# Designing a minibinder against universal stress protein

The target was universal stress protein: MPTEHRRILVAIDGSHASDRALDEAIGLARLSHAELHIIHVLDDLSISMAFNPYAGYYTGELISQLRQDGAQLLARAAARASAAGAVVQTALYDDLGLPVRERILEIARSWPADLIVMGTHGRRGVDRALLGSCAEGVVRAASVPVLLVRAA

The starting binder was: EERRVFEVYEFDGIEIYSFNDDDVDFLFFQRDARRRRRDEAFEEQEREAEEFLALIKRYRREVKRRRRRQ

Predicted starting complex, target first:
């Protein structure tokens, strides 16, 4: 990469693939002298399972646990990035109504990012497809390059 | 041995530049909005992919060198 300052967005979900994607994003950020933005978007399926249609609201304890788990995931990721010498910030996204892929794309546009890094599959990626549905959606719609990482 | 270090695949109309290093597969995607000027767009995309993948490979060699000292 020819410029010294890059804005690298990395999306993580705790899967092995996203962990490897984070390692590669940290390395690229150091090599390119880039800012690293590490995000976690709560899985909309997990949030949907917390919804109580008879009461019209989400179970607060489950949402709180998902939020806490995400915060811990981001804290560990930030510690890894900082220990490696990368300039890093993190954000947790726990709102409802947007697919994970669309949130990633919005953040890539608004921050802005000039590179998106993520795993090819998330925590539920047992599909034989080349890409999980989130990664495929990001690749199809991103206006910046996307680097996907898959651990063998 | 600075030949092309990646393979090019087509996935549903999108060109995928891929390369494997140890236990990790890297897939690089860039949306090609310039398909109408195929010769220019193709050459620029390939050059950008080579630069990116070379940077990843350089970083991974440094990481491997550091780990061997542990």

All structures and binding outcomes described here were predicted computationally, not measured.

## The binder's helix

The first variant put phenylalanine in place of Glu51 and valine in place of Ile56, both in the helix of a binder that had no reliable docking position. The pair was predicted to be highly favorable for binding and became the baseline, the design to beat. Phe51 lay against the target's Arg6 and Ser32, and Val56 against its Leu28 and Leu147. Together they probably completed a nonpolar helix face.

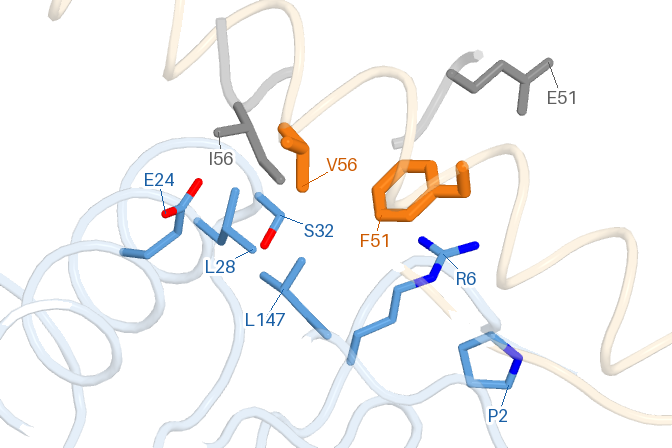
Phenylalanine in place of Glu51 and valine in place of Ile56 near target Arg6, Leu28, Ser32 and Leu147, with old side chains gray, new ones orange and target residues blue. Throughout, dashed lines are the polar contacts of just the one model drawn; some don't hold up in repeat predictions, and the text doesn't count them.

Next came methionine in place of both Phe28 and Phe52, and glycine in place of Tyr59. Phe28, in the binder's third strand, had touched the target's Val139 and Leu148, Phe52 its Arg6, Ile8, Asp114 and Leu115, and Tyr59 its Glu24 and Gly27. With these mutations, predicted binding was much weaker than the baseline's. No clear pose remained, plausibly because three aromatic contacts went at once.

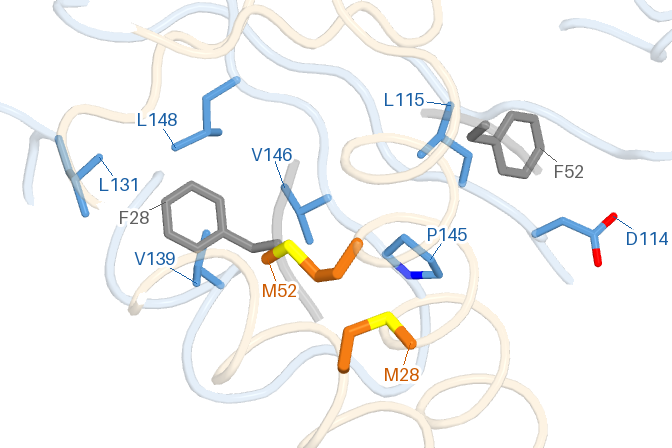
Methionine in place of Phe28 and Phe52, overlaid on the baseline pose near target Leu115, Val139 and Leu148.

Another variant had threonine in place of Ile14, leucine in place of Phe52 and glutamine in place of Arg58. Ile14, in the second strand, had grazed the target's Arg140, Phe52 had occupied the Ile8 and Leu115 pocket, and Arg58 had touched target Leu31. This was likely a far poorer binder. Docking became uncertain, perhaps because leucine underfilled the pocket.

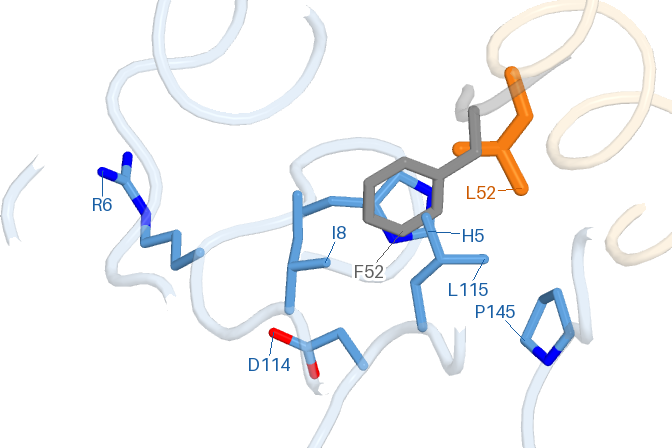
Leucine in place of Phe52 near target Arg6, Ile8 and Leu115.

Isoleucine in place of Leu55 came with tryptophan in place of Arg58. Both old residues had touched the target's Leu31, and Leu55 also its Leu28 and Ser32. Against the baseline, the prediction was much worse. The binder found no settled position; altered branching or added bulk may have hindered the helix's approach.

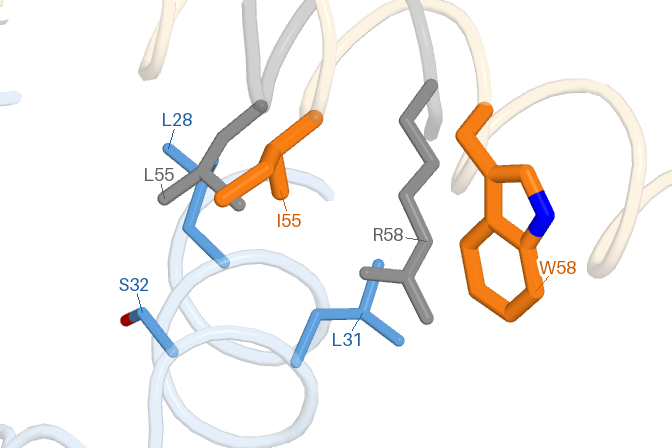
Isoleucine in place of Leu55 and tryptophan in place of Arg58 near target Leu28, Leu31 and Ser32.

## The third strand and the helix beside it

Leucine in place of Asp25 was paired with alanine in place of Phe28. Asp25 had sat near the target's similarly charged Glu24, touched Val149 and hydrogen-bonded to the Arg150 backbone; Phe28 had covered target Val139 and Leu148. The model estimated that the pair diminished binding. Leu25 touched target Glu24 and Val149, while Ala28 kept a backbone bond to Val146 but no longer reached Leu148. Lost packing probably outweighed any relief of repulsion.

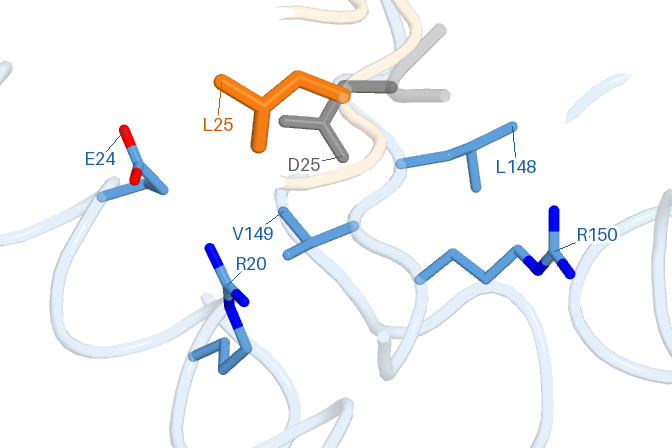
Leucine in place of Asp25 near target Glu24, Val149 and Arg150.

Lysine in place of Leu55 was tested alone, where leucine had met the target's Leu28, Leu31 and Ser32. The prediction suggested far poorer binding. No dependable pose emerged, consistent with the cost of burying a charge among leucines.

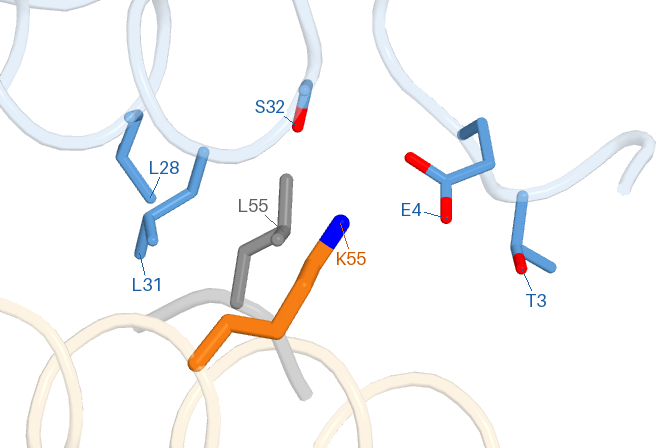
Lysine in place of Leu55 near target Leu28, Leu31 and Ser32.

The next variant had tyrosine in place of Phe28 and methionine in place of both Phe29 and Phe51. These had respectively covered the target's Val139 and Leu148, brushed Pro145, and touched Arg6 and Ser32. The combination was predicted to be highly unfavorable. The pose dissolved, possibly through a buried hydroxyl or the two missing rings.

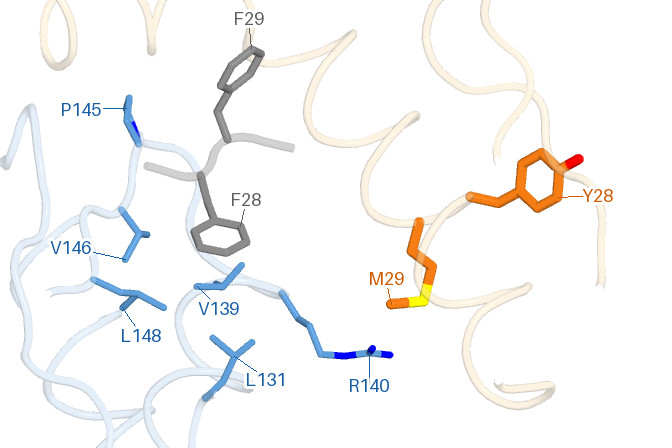
Tyrosine in place of Phe28 and methionine in place of Phe29, overlaid on the baseline pose near target Val139, Pro145 and Leu148.

Arginine in place of Phe11, glutamate in place of Asp25 and serine in place of Ala49 followed. Phe11, in the first strand, had touched the target's Arg140, Asp25 its Val149 and Arg150, and helical Ala49 its Pro145. With these, modelled binding was weaker. Glu25 formed a salt bridge with target Arg150, but Arg11 only skimmed Leu130 and Ser49 scarcely reached Pro145. Binder Glu62 also lost its salt bridge to target Arg30. One new ion pair apparently could not compensate.

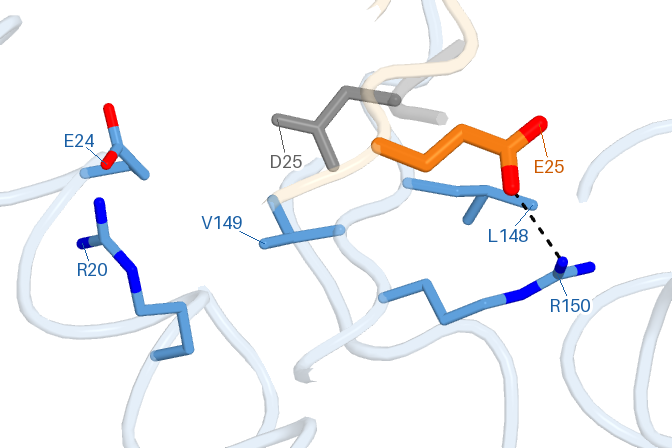
Glutamate in place of Asp25 near target Glu24, Val149 and Arg150.

Valine in place of both Phe11 and Phe26 came with arginine in place of Gln45. Phe11 had touched the target's Arg140 and helical Gln45 its Pro145, while Phe26 had covered Leu131 and Leu148 and bonded to the latter's backbone. This was likely a better binder and became the baseline. Val11 made no lasting contact, Val26 met target Leu147, Arg45 met Ser143, and binder Glu62 lost its salt bridge.

The third strand had apparently slipped by one residue: Leu27 and Phe29 now made the backbone bonds to target Leu148 and Val146 formerly made by Phe26 and Phe28. This alignment may have fitted better, though no single mutation could be credited.

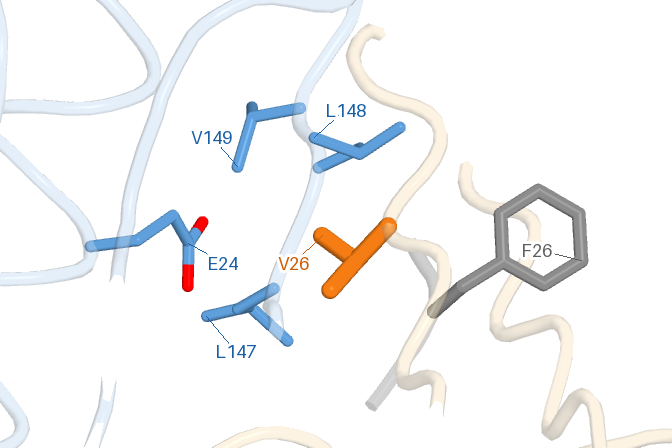
Valine in place of Phe26 near target Leu147 and Leu148, with the old binder overlaid on the new pose.

Leucine in place of Phe29 changed the residue now covering the target's Val139, Val146 and Leu148. Compared with the baseline, it was predicted to be far worse. Leu29 only grazed target Val146 and lacked the backbone bond, suggesting that the ring helped hold the strands together.

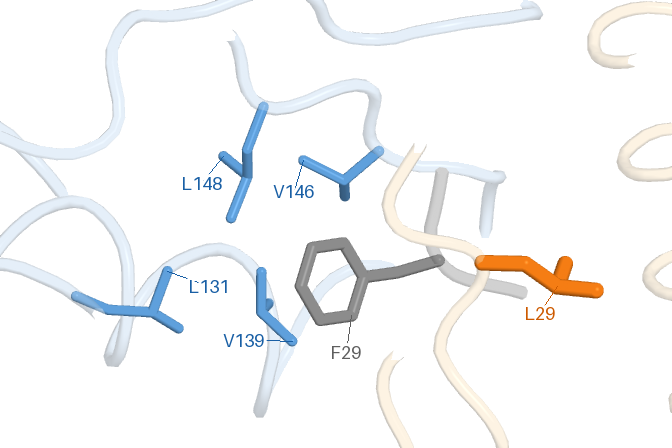
Leucine in place of Phe29 near target Val139, Val146 and Leu148.

## The pocket at the target's Ile8 and Leu115

Valine in place of Ile16, which had no persistent target contact, accompanied tyrosine in place of Phe52, which filled this pocket. The model estimated that they reduced binding. Val16 remained uninvolved. Tyr52 hydrogen-bonded to target Arg6 and retained Leu115 but lost Ile8 and Asp114, while binder Ala49 and Val56 lost contacts with target Pro145 and Leu147. The hydroxyl may have unseated the helix somewhat.

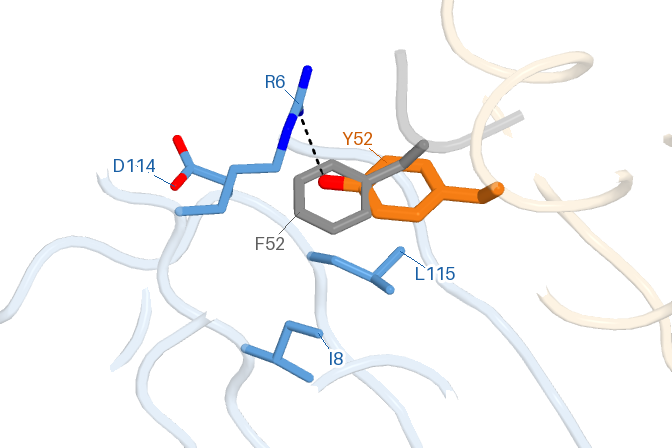
Tyrosine in place of Phe52 near target Arg6, Ile8 and Leu115.

Leucine in place of Phe29 was then combined with tyrosine in place of Phe52, altering the rings on the target's Val139 and Leu115 patches. The calculation suggested much poorer binding. No convincing pose survived, presumably because strand and helix were disturbed together.

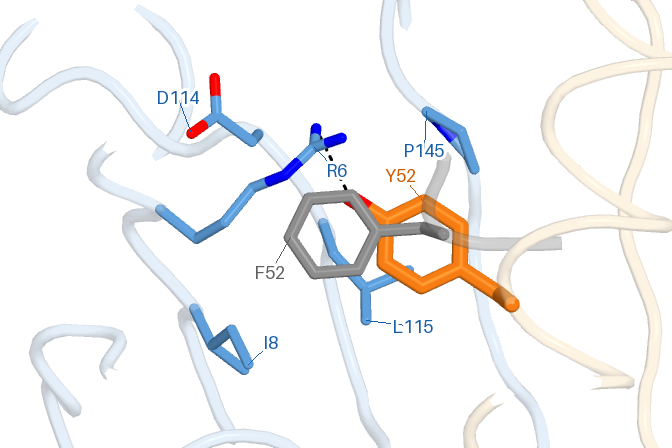
Tyrosine in place of Phe52 near target Ile8, Leu115 and Pro145.

Glycine in place of Asp25 came with glutamate in place of Phe51 and methionine in place of Phe52. Asp25 had by now formed a salt bridge with the target's Arg150, Phe51 had touched Arg6 and Ser32, and Phe52 had filled the pocket. The set was predicted to be unfavorable. Gly25 kept only a backbone bond to target Arg150, and Met52 missed Ile8. Glu51 paired with target Arg6, but binder Glu48 lost its own bridge there, so packing was probably sacrificed for little electrostatic gain.

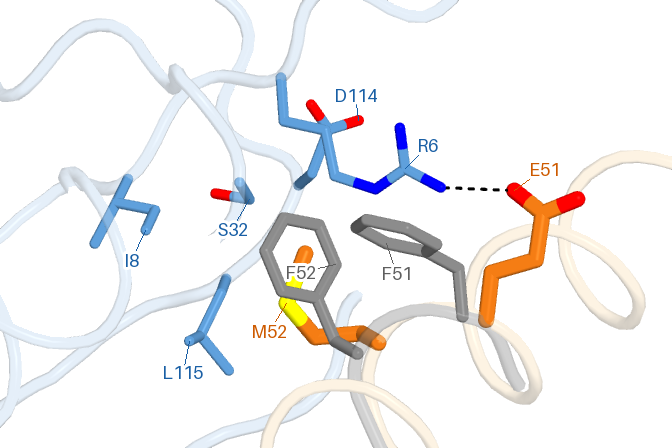
Glutamate in place of Phe51 and methionine in place of Phe52 near target Arg6, Ile8 and Leu115.

Valine in place of Phe52 isolated the position touching the target's Arg6, Ile8, Asp114 and Leu115. With it, expected binding was far weaker. The binder no longer docked reliably; valine was probably too short to fill the pocket.

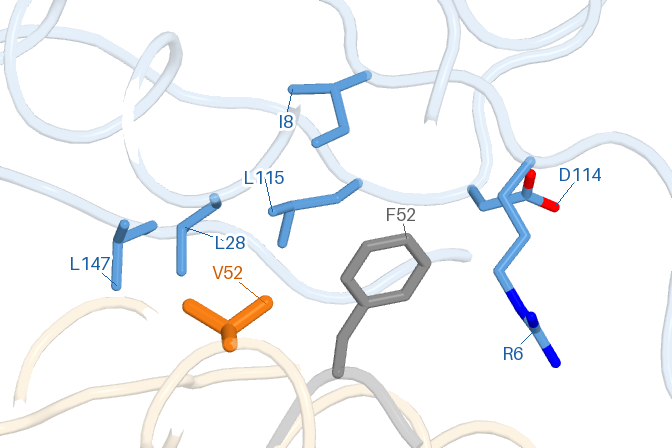
Valine in place of Phe52, overlaid on the baseline pose near target Ile8 and Leu115.

## The strand pairing and the polar rim

One variant carried isoleucine in place of Leu27, glutamate in place of Ala49 and glutamine in place of Arg60. Leu27 had bonded to the backbone of the target's Leu148, Ala49 had touched Pro145, and Arg60 had formed a salt bridge with Glu24. It was likely a much poorer binder. Its placement became uncertain, perhaps from crowding at target Pro145 or the lost charge pair.

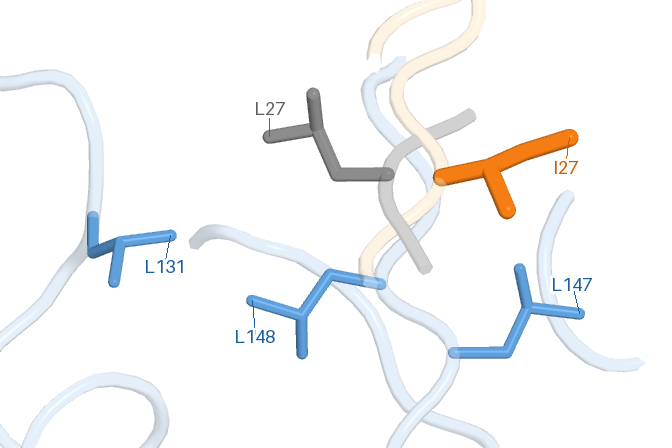
Isoleucine in place of Leu27 near target Leu131, Leu147 and Leu148.

Leucine in place of Asp22, a loop residue brushing the target's Ala152, came with glycine in place of Phe28, which now covered target Pro145 and Leu147. The prediction fell far below the baseline. There was no stable pose; glycine plausibly both removed packing and loosened the strand.

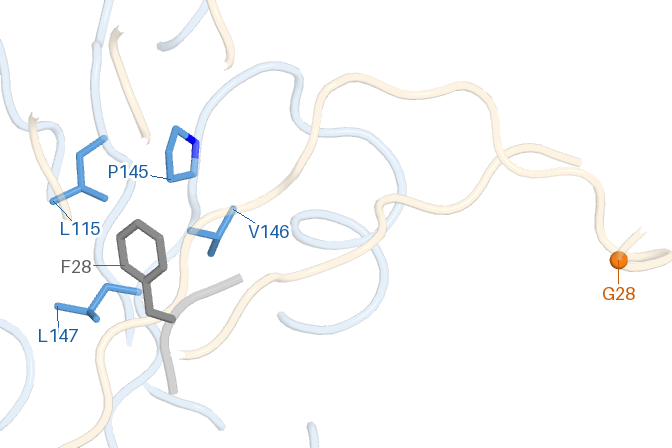
Glycine in place of Phe28, overlaid on the baseline pose near target Pro145 and Leu147.

Glutamine in place of Glu48 changed a helix residue that formed a salt bridge with the target's Arg6 but sat near its negative Asp114. The model estimated that this boosted binding, making it the baseline. Gln48 hydrogen-bonded to target Arg6 and rested against both residues, so the neutral amide likely kept a polar contact without the repulsion. Binder Ile14 and Asp23 also gained contacts with target Val139 and Arg20, respectively.

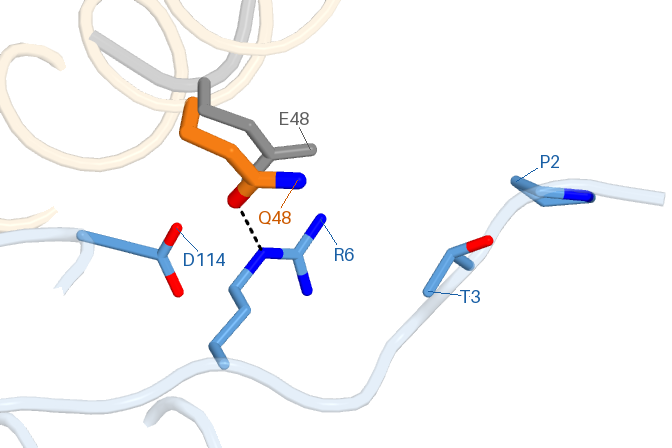
Glutamine in place of Glu48 near target Arg6 and Asp114.

Threonine in place of Asp25 replaced a residue that touched the target's Ala152 and held Arg150 by both salt bridge and backbone bond. The prediction pointed to far poorer binding. Thr25 touched target Leu147 instead, and binder Asp23, Val26 and Gln30 lost contacts, suggesting a displaced strand. Charge loss was probably only part of the reason, since the variant with glycine here had kept the backbone bond and suffered less.

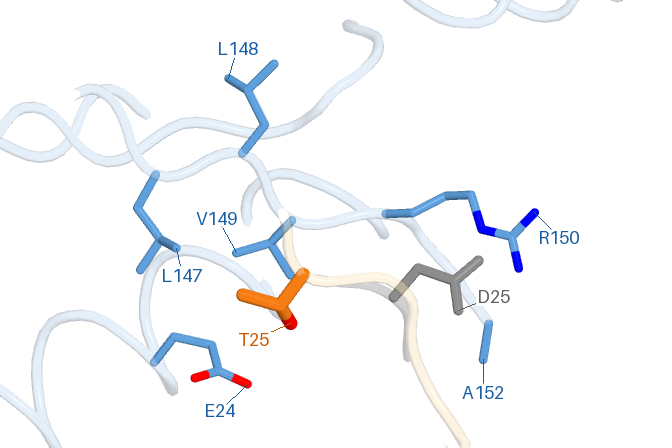
Threonine in place of Asp25 near target Leu147, Arg150 and Ala152.

Leucine in place of Phe29 was tried on this baseline, where the ring covered the target's Leu131, Val139, Val146 and Leu148. It was predicted to be highly unfavorable. The pose shifted, Leu29 merely brushed target Pro145, and binder Asp23 lost its hold on target Arg20. The ring again appeared to anchor the strand.

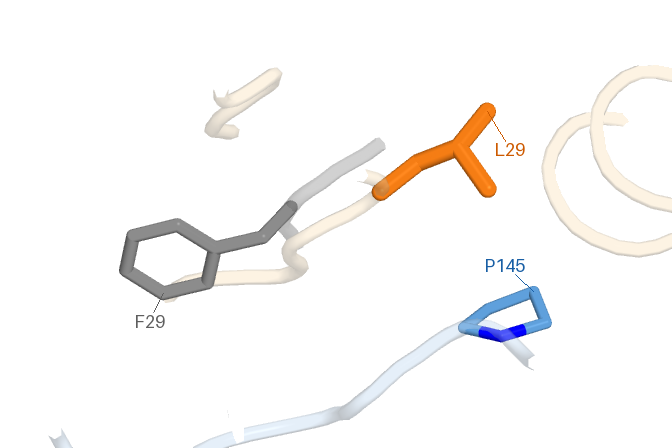
Leucine in place of Phe29 near target Pro145, with the old binder overlaid on the new pose.

## What the target wants

The best design carried Val11, Val26, Arg45, Gln48, Phe51 and Val56, had a confidently modelled interface, and was predicted to bind far better than the start: EERRVFEVYEVDGIEIYSFNDDDVDVLFFQRDARRRRRDEAFEERERQAEFFLALVKRYRREVKRRRRRQ

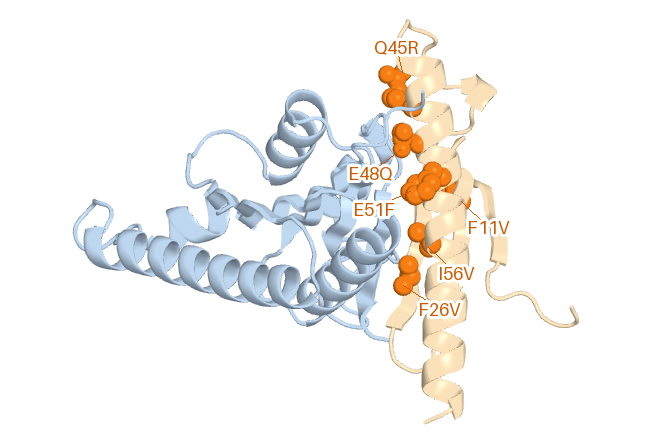
The final complex, with the target pale blue, the binder pale orange and side chains differing from the start as orange spheres.

The predictions favored a binder strand paired with the target's, through backbone bonds from Asp25, Leu27 and Phe29 to target Arg150, Leu148 and Val146. Beside it, they favored a largely nonpolar helix face, with Leu55, Val56 and Tyr59 around target Leu28.

The clearest predicted side-chain preferences were phenylalanine at binder positions 29 and 52, aspartate at 25 beside target Arg150, and neutral glutamine at 48 between target Arg6 and Asp114. Support for Phe28, Phe51, a small residue at 49 and Arg60 opposite target Glu24 came only from combined mutations.

The predictions argued against shrinking the two phenylalanine anchors, adding a hydroxyl at binder position 52, placing lysine at 55, or giving up nonpolar packing to gain a salt bridge.